# Sequence changes in a two-helix minibinder against a DUF1876 domain-containing protein

## Target and site

The target is a DUF1876 domain-containing protein from Actinomycetes. The site combines one face of its helices, including Glu63, Leu70, Leu77 and Asp84, with neighbouring strand residues such as Glu10, Ile12, Cys15 and Met36. It therefore offers nonpolar surface bordered by charged groups.

Target sequence: MKQEVMTAMETIVGCDIEMEFRELGPLTEAVVRLRMHDGTEILAQGRANRNPDDPAQPRVGEEIAAARALNNLAHRLISKAGGDIEEVTHAKAHLVM

The binder is a 77-residue minibinder whose helix 1 and helix 2 both contact this site.

Starting binder sequence: MSEKEELLEVYRAFRSIHLELFRLVDELKELEDSSYQPSENLRNIVRFFRFIFQQVREIFQRFLARFEEILRELERS

The predicted pose of the binder on its target:
Amino acid sequence: MKQEVMTAMETIVGCDIEMEFRELGPLTEAVVRLRMHDGTEILAQGRANRNPDDPAQPRVGEEIAAARALNNLAHRLISKAGGDIEEVTHAKAHLVM
Amino acid sequence: MSEKEELLEVYRAFRSIHLELFRLVDELKELEDSSYQPSENLRNIVRFFRFIFQQVREIFQRFLARFEEILRELERS
């Protein structure tokens, strides 16, 4: 059985952020992709257990998975920004010192 | 851990990161506006990431509103 892909898209000028949902048996997985205008892509994932015995709360699993994916995206983006800035700052600080 | 407890734990982490994104955007603005003039390369990198973080912050804001709606629904059930 192929995984079902559910897409929620938001396009903002200068970058694209897309989120897709997959159902993997008892798991819901959210995959988020940020694409920058220079072609750089950052991927992040988040997972949550589905509760098949609680049909009144079908959105909770998707919300948890999405939030985890977005948290991981933010962490990866912060790490990339810090590294890029530190690389340039280290070169600048070395020349000044 | 119950589903409500798991949702609250994830919500707290998500909200914490959302607040950090505000601080990060402010720090990047301060670096851009520094009286010590950084190289053109540094300035361009800082402006680029400030723009990206502003966009990510807006997405976090939208999901935060949905998160809080679901939490209110769970408190009523």

Nothing here is measured in a laboratory: the structures are modelled, and each effect is called from a structure prediction model's own confidence in the interface. Each mutant is compared with the parent sequence, the best design up to that point.

## I52D/F53Y/F63V

In the I52D/F53Y/F63V mutant, the predicted interaction with the target is greatly weakened, and the parent sequence is retained. All three positions lie on helix 2. In the parent, Ile52 contacts target Cys15 and Leu77, Phe53 lies against Leu77, Ile78 and Ala81, and Phe63 covers Met19, Ala66 and Leu70. The mutant's side chains are not placed reliably, so its contacts cannot explain the loss. A plausible contributor is the charge that I52D brings to a nonpolar patch.

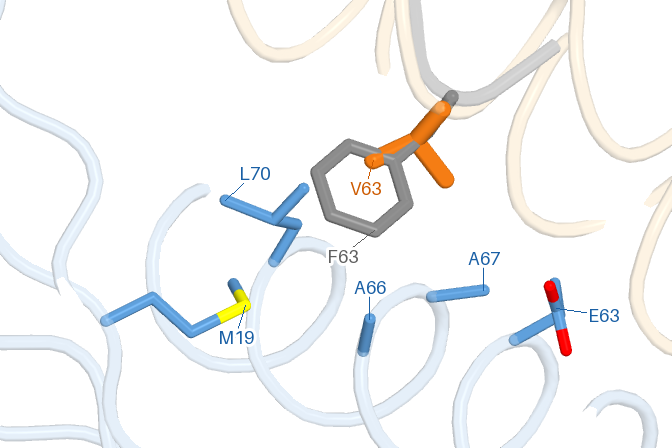
Close-up of F63V, with the old side chain in gray, the new one in orange and target residues Met19, Glu63, Ala66, Ala67 and Leu70 in blue. Only one of the repeated predictions is pictured each time, with dashes for its possible hydrogen bonds; the discussion ignores those that don't recur across predictions.

## V10L/I17H/I70M

Owing to V10L/I17H/I70M, the modelled complex weakens greatly, and the parent sequence stands. On helix 1, Leu10 gains contacts with target Ile64 and Ala67 while keeping Arg68. His17 hydrogen-bonds to Asn71 and His75, where Ile17 made only packing contacts. On helix 2, Met70 keeps Glu63 but loses Arg59. Binder Glu6 also loses its salt bridge with Arg68. The added polarity at position 17 may be unfavourable despite the new hydrogen bonds, but the three mutations are not separated.

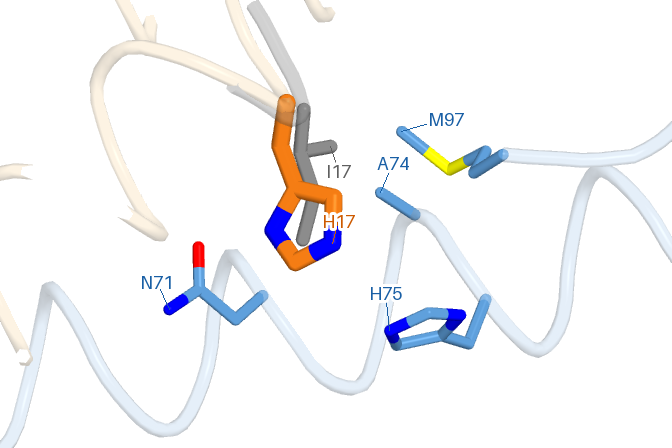
Close-up of I17H, showing target residues Asn71, Ala74, His75 and Met97.

## E6P/F60I/E73G

E6P/F60I/E73G appears to impair predicted binding to the target, and the mutant is not carried forward. Glu6, on helix 1, pairs with target Arg68 and packs against Ile64; Pro6 retains only a marginal contact with Ile64. On helix 2, Ile60 loses the contacts of Phe60 with Leu70 and Ala74, and Gly73 loses the salt bridge of Glu73 with Arg59. Binder Glu9 picks up a salt bridge with Arg68. The loss of two charged side chains and an aromatic ring could together account for the decline.

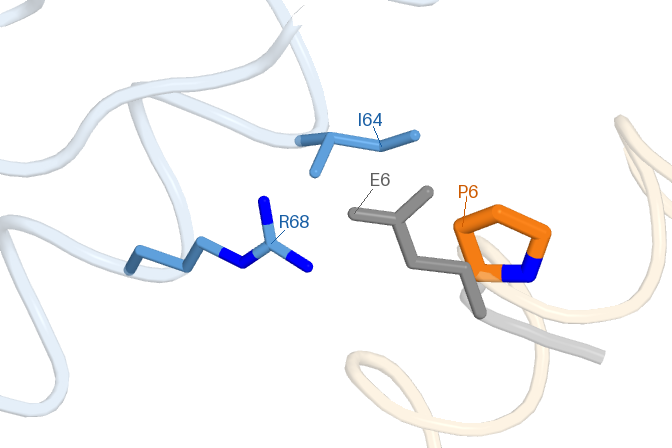
Close-up of E6P, showing target residues Ile64 and Arg68.

## F49R/F67Y/L74Y

F49R/F67Y/L74Y: a far worse binder, by prediction, so the parent sequence is unchanged. These helix 2 residues span much of the interface. Phe49 contacts target Lys80, Ala81 and Asp84, Phe67 rests on Glu63 and Ala67, and Leu74 reaches Gln57. No dependable placement is modelled for the replacements, and the contacts therefore leave the result unexplained. Arg49 could pair with Asp84 but would also sit near the like-charged Lys80, which may be one difficulty.

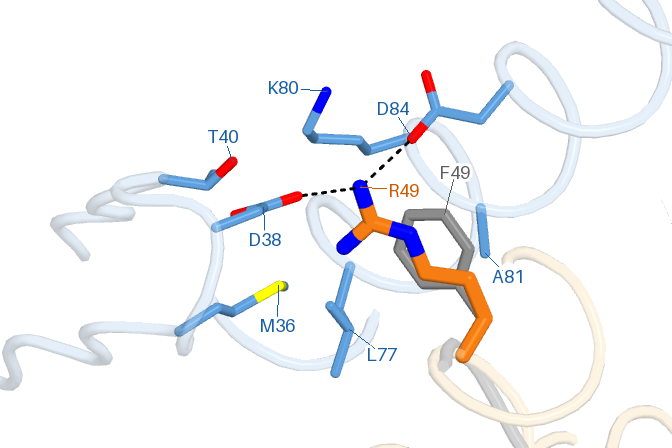
Close-up of F49R, showing target residues Met36, Asp38, Thr40, Leu77, Lys80, Ala81 and Asp84.

## E3P/L28R/F67G

In the E3P/L28R/F67G mutant, the predicted interaction with the target is greatly weakened; the parent sequence is kept. Pro3, near the start of helix 1, still packs on target Val60 and no longer places a negative charge near Asp54. Leu28, later in helix 1, has only a marginal contact with Ile85, which Arg28 loses. On helix 2, Gly67 gives up the contact of Phe67 with Ala67 and nearly all of that with Glu63. Removal of this large aromatic side chain is a likely contributor, though not an isolated one.

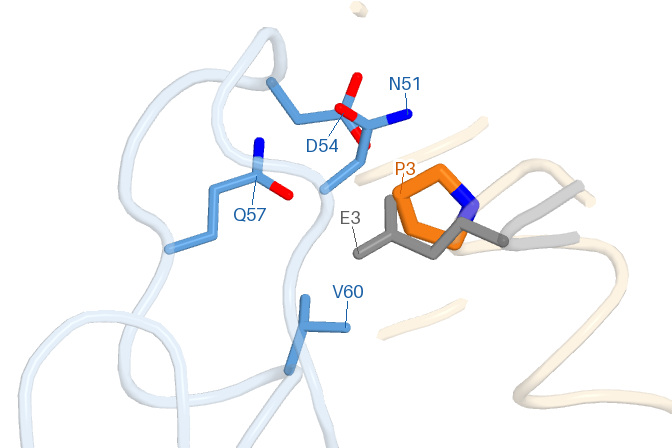
Close-up of E3P, showing target residues Asn51, Asp54, Gln57 and Val60.

## F14Q/F51S/F53L

Owing to F14Q/F51S/F53L, the modelled complex stays about as before, and the parent sequence is retained. Gln14, on helix 1, keeps target Ala67 but loses Leu70 and Asn71. On helix 2, Ser51 exchanges packing on Gly14 for a slight contact with Val13, and Leu53 keeps Leu77 but not Ile78 or Ala81. Binder Leu21 newly reaches Ile78, and Phe49 reaches Met36. These gains may offset the lost aromatic contacts.

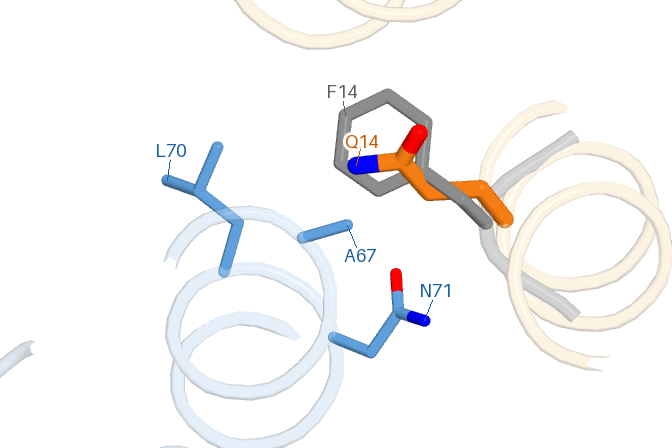
Close-up of F14Q, showing target residues Ala67, Leu70 and Asn71.

## F49Y/Q55A

F49Y/Q55A appears to improve predicted binding to the target, and this mutant becomes the new parent sequence. Both positions are on helix 2. Tyr49 still packs on target Ala81 and Asp84, adds Leu77 and a hydrogen bond to Asp84, and loses Lys80. Ala55 keeps the contact of Gln55 with Ile12 but loses Cys15. A ring carrying a hydroxyl group suits a position between nonpolar surface and an acidic residue, although the separate share of Q55A is unknown.

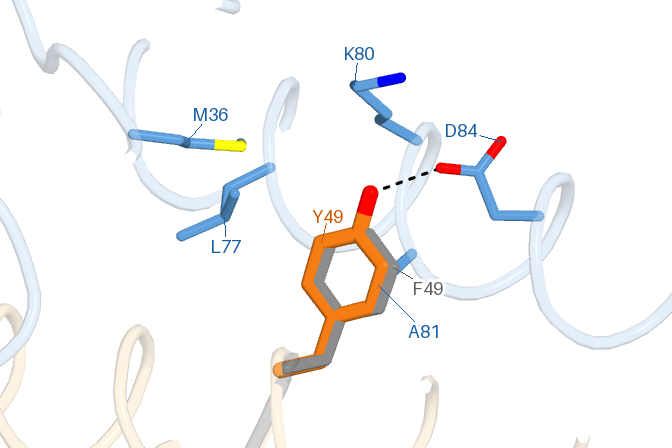
Close-up of F49Y, showing target residues Met36, Leu77, Lys80, Ala81 and Asp84.

## S39T/R62A/E69D

S39T/R62A/E69D: no real change in predicted binding, so the parent sequence stays in place. In the loop between the helices, Ser39 packs on target Lys92, whereas Thr39 only grazes Val88. On helix 2, Ala62 cannot form the salt bridge of Arg62 with Glu10, and Asp69 loses a marginal contact with Arg59. The charge pair with Glu10 therefore seems to contribute little to the prediction.

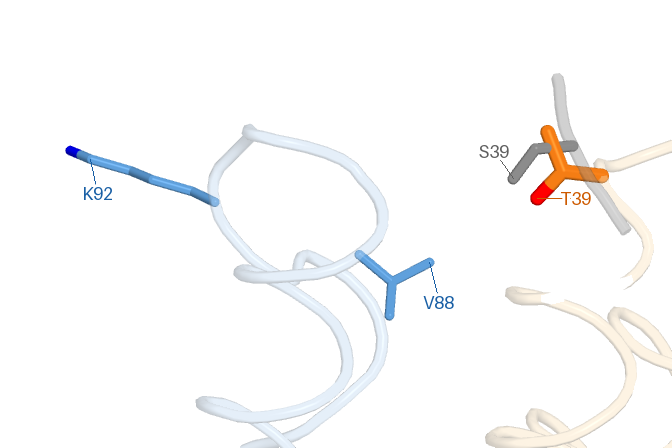
Close-up of S39T, showing target residues Val88 and Lys92.

## L42T/I59A/F60W

In the L42T/I59A/F60W mutant, the predicted interaction with the target is weakened, and the parent sequence remains. All three mutations are on helix 2. Thr42 still packs on target Val88, and Trp60 still packs on Leu70 and Ala74. Ala59, however, loses the contacts of Ile59 with Glu10, Ile12 and Leu70. Binder Ile45 also loses Asp84. The smaller side chain at position 59 is the most visible local loss, but the contacts do not establish which mutation is responsible.

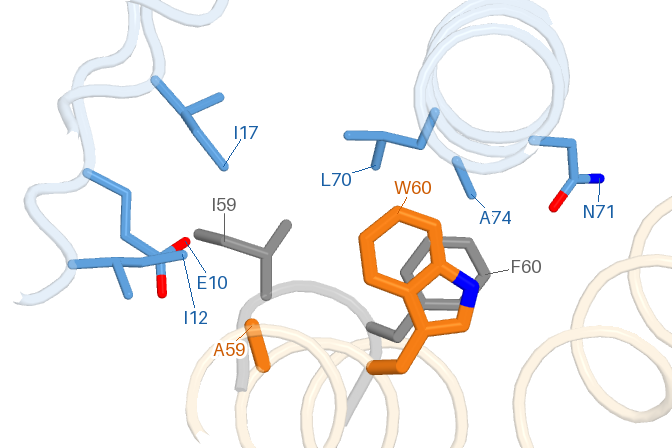
Close-up of F60W/I59A, showing target residues Glu10, Ile12, Ile17, Leu70, Asn71 and Ala74.

## F48I/I59A/F63Y

Owing to F48I/I59A/F63Y, the modelled complex stays essentially as it was, and the parent sequence is not replaced. On helix 2, Ile48 trades target Met36 for His37. Ala59 retains slight contacts with Ile17 and Leu70, and Tyr63 preserves the packing of Phe63 on Met19, Ala66 and Leu70. Retention of an aromatic ring at position 63 may help explain the stability. I59A is evidently tolerated in this combination.

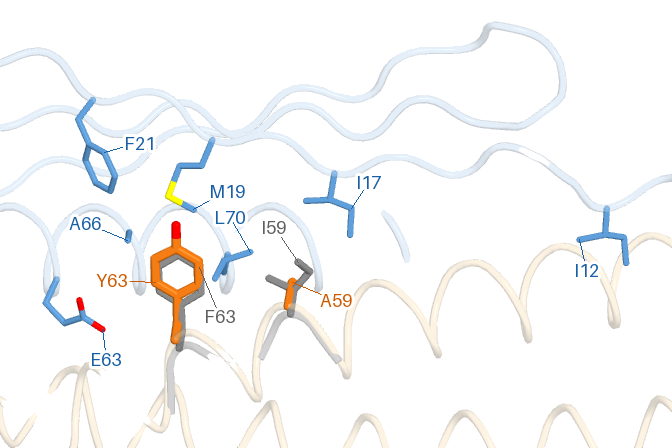
Close-up of F63Y/I59A, showing target residues Ile12, Ile17, Met19, Phe21, Glu63, Ala66 and Leu70.

## I45V/F48K/F63H

I45V/F48K/F63H appears to improve predicted binding to the target, and this mutant becomes the parent sequence. On helix 2, Val45 keeps target Asp84 but loses Val88. Lys48 replaces the packing of Phe48 on Met36 with a salt bridge to Asp38. His63 keeps Leu70, loses Met19 and Ala66, and gains a hydrogen bond to Glu63. Polar side chains matched to two acidic residues may explain the gain, but the contributions remain unseparated.

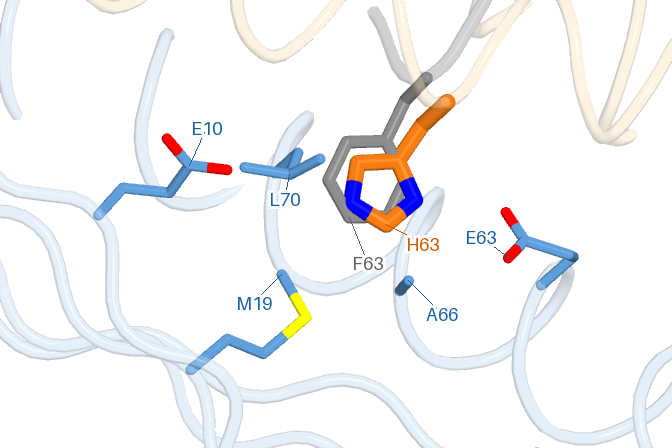
Close-up of F63H, showing target residues Glu10, Met19, Glu63, Ala66 and Leu70.

## F53V/E58M

F53V/E58M: about the same predicted binding, and the parent sequence is unchanged. On helix 2, Val53 keeps target Leu77 but loses Ile78 and Ala81. Position 58 has no steady target contact with either side chain. Binder Leu21 gains Ala74 and Ile78, while Val45 gains Ile85. This added nonpolar packing may compensate for the smaller residue at position 53.

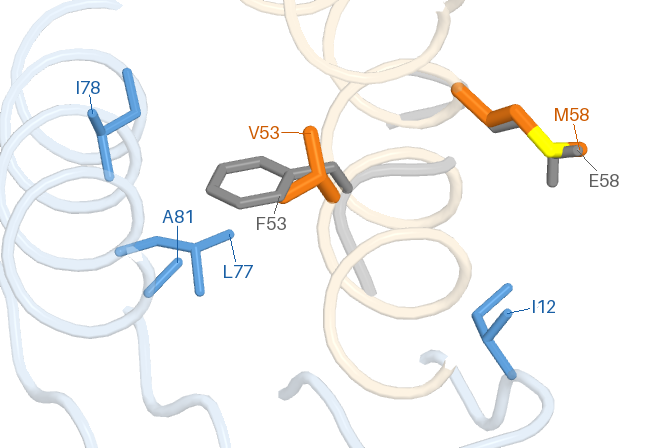
Close-up of F53V/E58M, showing target residues Ile12, Leu77, Ile78 and Ala81.

## H18E/F51I/A55E

In the H18E/F51I/A55E mutant, the predicted interaction with the target is preserved at about the same level; the parent sequence is kept. Position 18, on helix 1, lacks a steady contact before and after. On helix 2, Ile51 packs on target Val13, which Phe51 only grazes. Glu55 exchanges packing on Ile12 for contact with Cys15, including a hydrogen bond to its backbone. One modest contact thus appears to replace another at position 55.

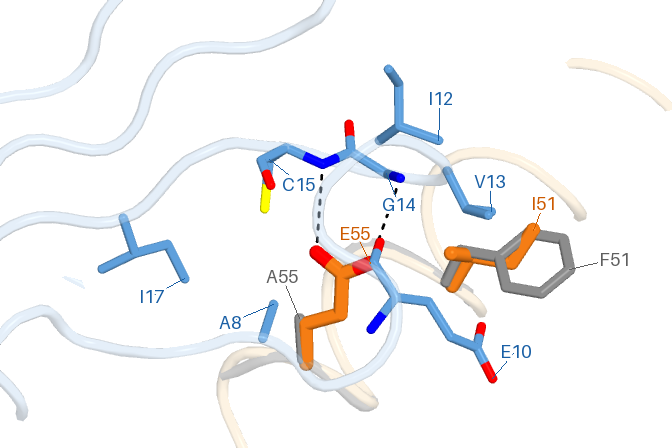
Close-up of A55E/F51I, showing target residues Ala8, Glu10, Ile12, Val13, Gly14, Cys15 and Ile17.

## I52K/R62K/R66H

Owing to I52K/R62K/R66H, the modelled complex weakens, and the parent sequence is retained. On helix 2, Lys52 keeps target Met36 but loses Cys15 and Leu77. Lys62 preserves the salt bridge with Glu10. His66 loses the salt bridge of Arg66 with Glu63, leaving slight contacts with Arg59 and Glu63. A charge at the nonpolar position 52 and the lost pairing at position 66 are both plausible causes.

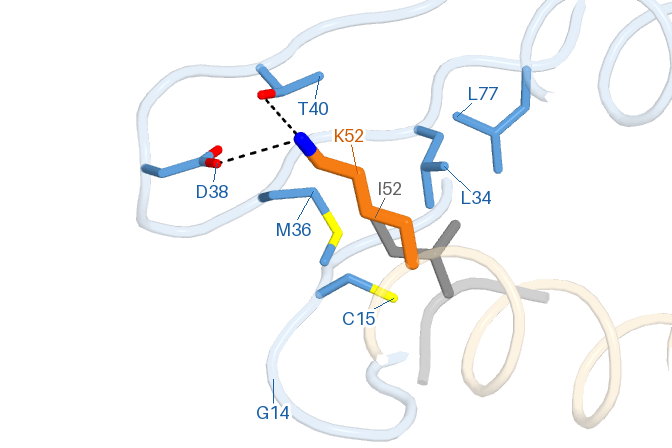
Close-up of I52K, showing target residues Gly14, Cys15, Leu34, Met36, Asp38, Thr40 and Leu77.

## I17D/F60I

I17D/F60I appears to impair predicted binding to the target severely, and the parent sequence stands. On helix 1, Asp17 replaces the packing of Ile17 on target Asn71 and His75 with a hydrogen bond to Asn71. On helix 2, Ile60 keeps Leu70 but loses Ala74. A charged side chain at position 17 may cost more than its hydrogen bond returns, with the loss of the ring at position 60 a possible second factor.

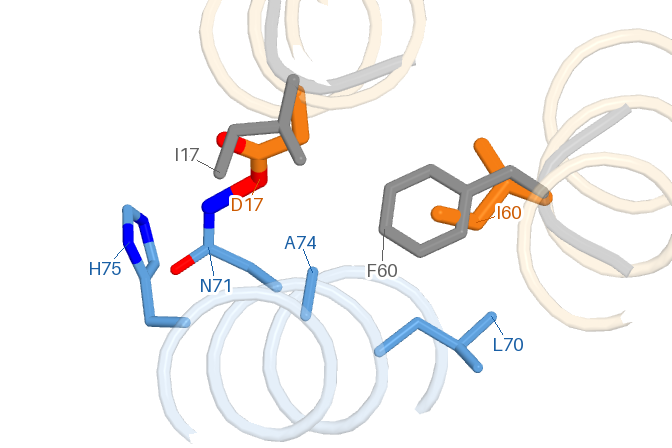
Close-up of I17D/F60I, showing target residues Leu70, Asn71, Ala74 and His75.

## F51I/I52A

F51I/I52A: no appreciable change in predicted binding, and the parent sequence is not replaced. On helix 2, Ile51 packs on target Gly14. Ala52 retains Met36 and Leu77 but loses Cys15. Position 52 seems to accept a smaller side chain provided that it remains nonpolar.

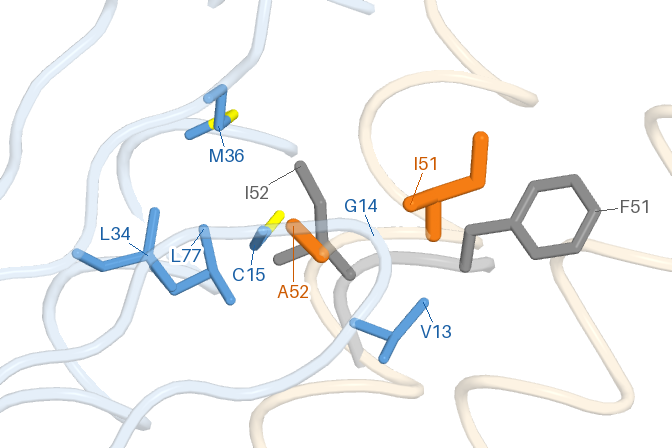
Close-up of I52A/F51I, showing target residues Val13, Gly14, Cys15, Leu34, Met36 and Leu77.

## Best predicted design

The best design is the mutant that combines F49Y/Q55A with I45V/F48K/F63H. It is predicted to be a better binder than the starting sequence, and its interface is modelled with confidence.

Final binder sequence: MSEKEELLEVYRAFRSIHLELFRLVDELKELEDSSYQPSENLRNVVRKYRFIFQAVREIFQRHLARFEEILRELERS

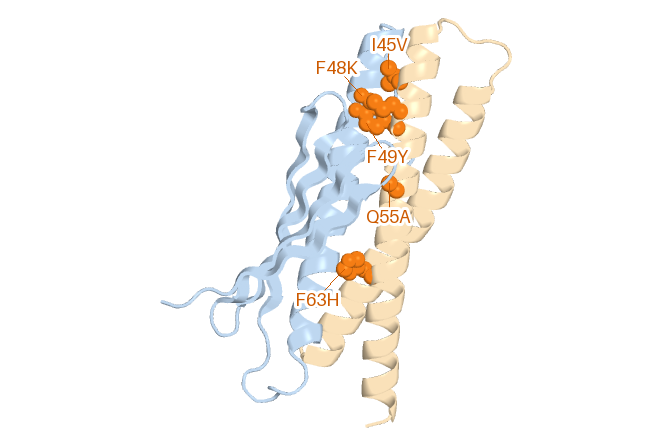
The whole final complex, with the target in pale blue, the binder in pale orange and the side chains that differ from the start as orange spheres.

## What this target wants from a binder

The predictions favor a nonpolar core with polar groups placed opposite particular charges. On helix 1, position 17 favors isoleucine: the mutants with histidine or aspartate both fare far worse, though each carries other mutations. On helix 2, position 52 favors a nonpolar side chain, since alanine is tolerated while aspartate and lysine occur only in weakened mutants. Phenylalanine is the safest choice at positions 60 and 67, where every replacement tried accompanies a loss. Position 53 accepts leucine or valine.

Around this core, the best design places Tyr49 near target Asp84, Lys48 near Asp38 and His63 near Glu63. These pairings are attractive, but none is tested alone. Arg66, paired with Glu63, is also worth keeping, with the same reservation. By contrast, the pairing of Arg62 with Glu10 appears dispensable, and positions 51 and 55 tolerate varied side chains.

The predictions advise against putting charge into the nonpolar patch formed by Cys15, Met36 and Leu77, or exchanging the packing of Ile17 for hydrogen bonds. More generally, a new polar contact is no guarantee of a better predicted complex.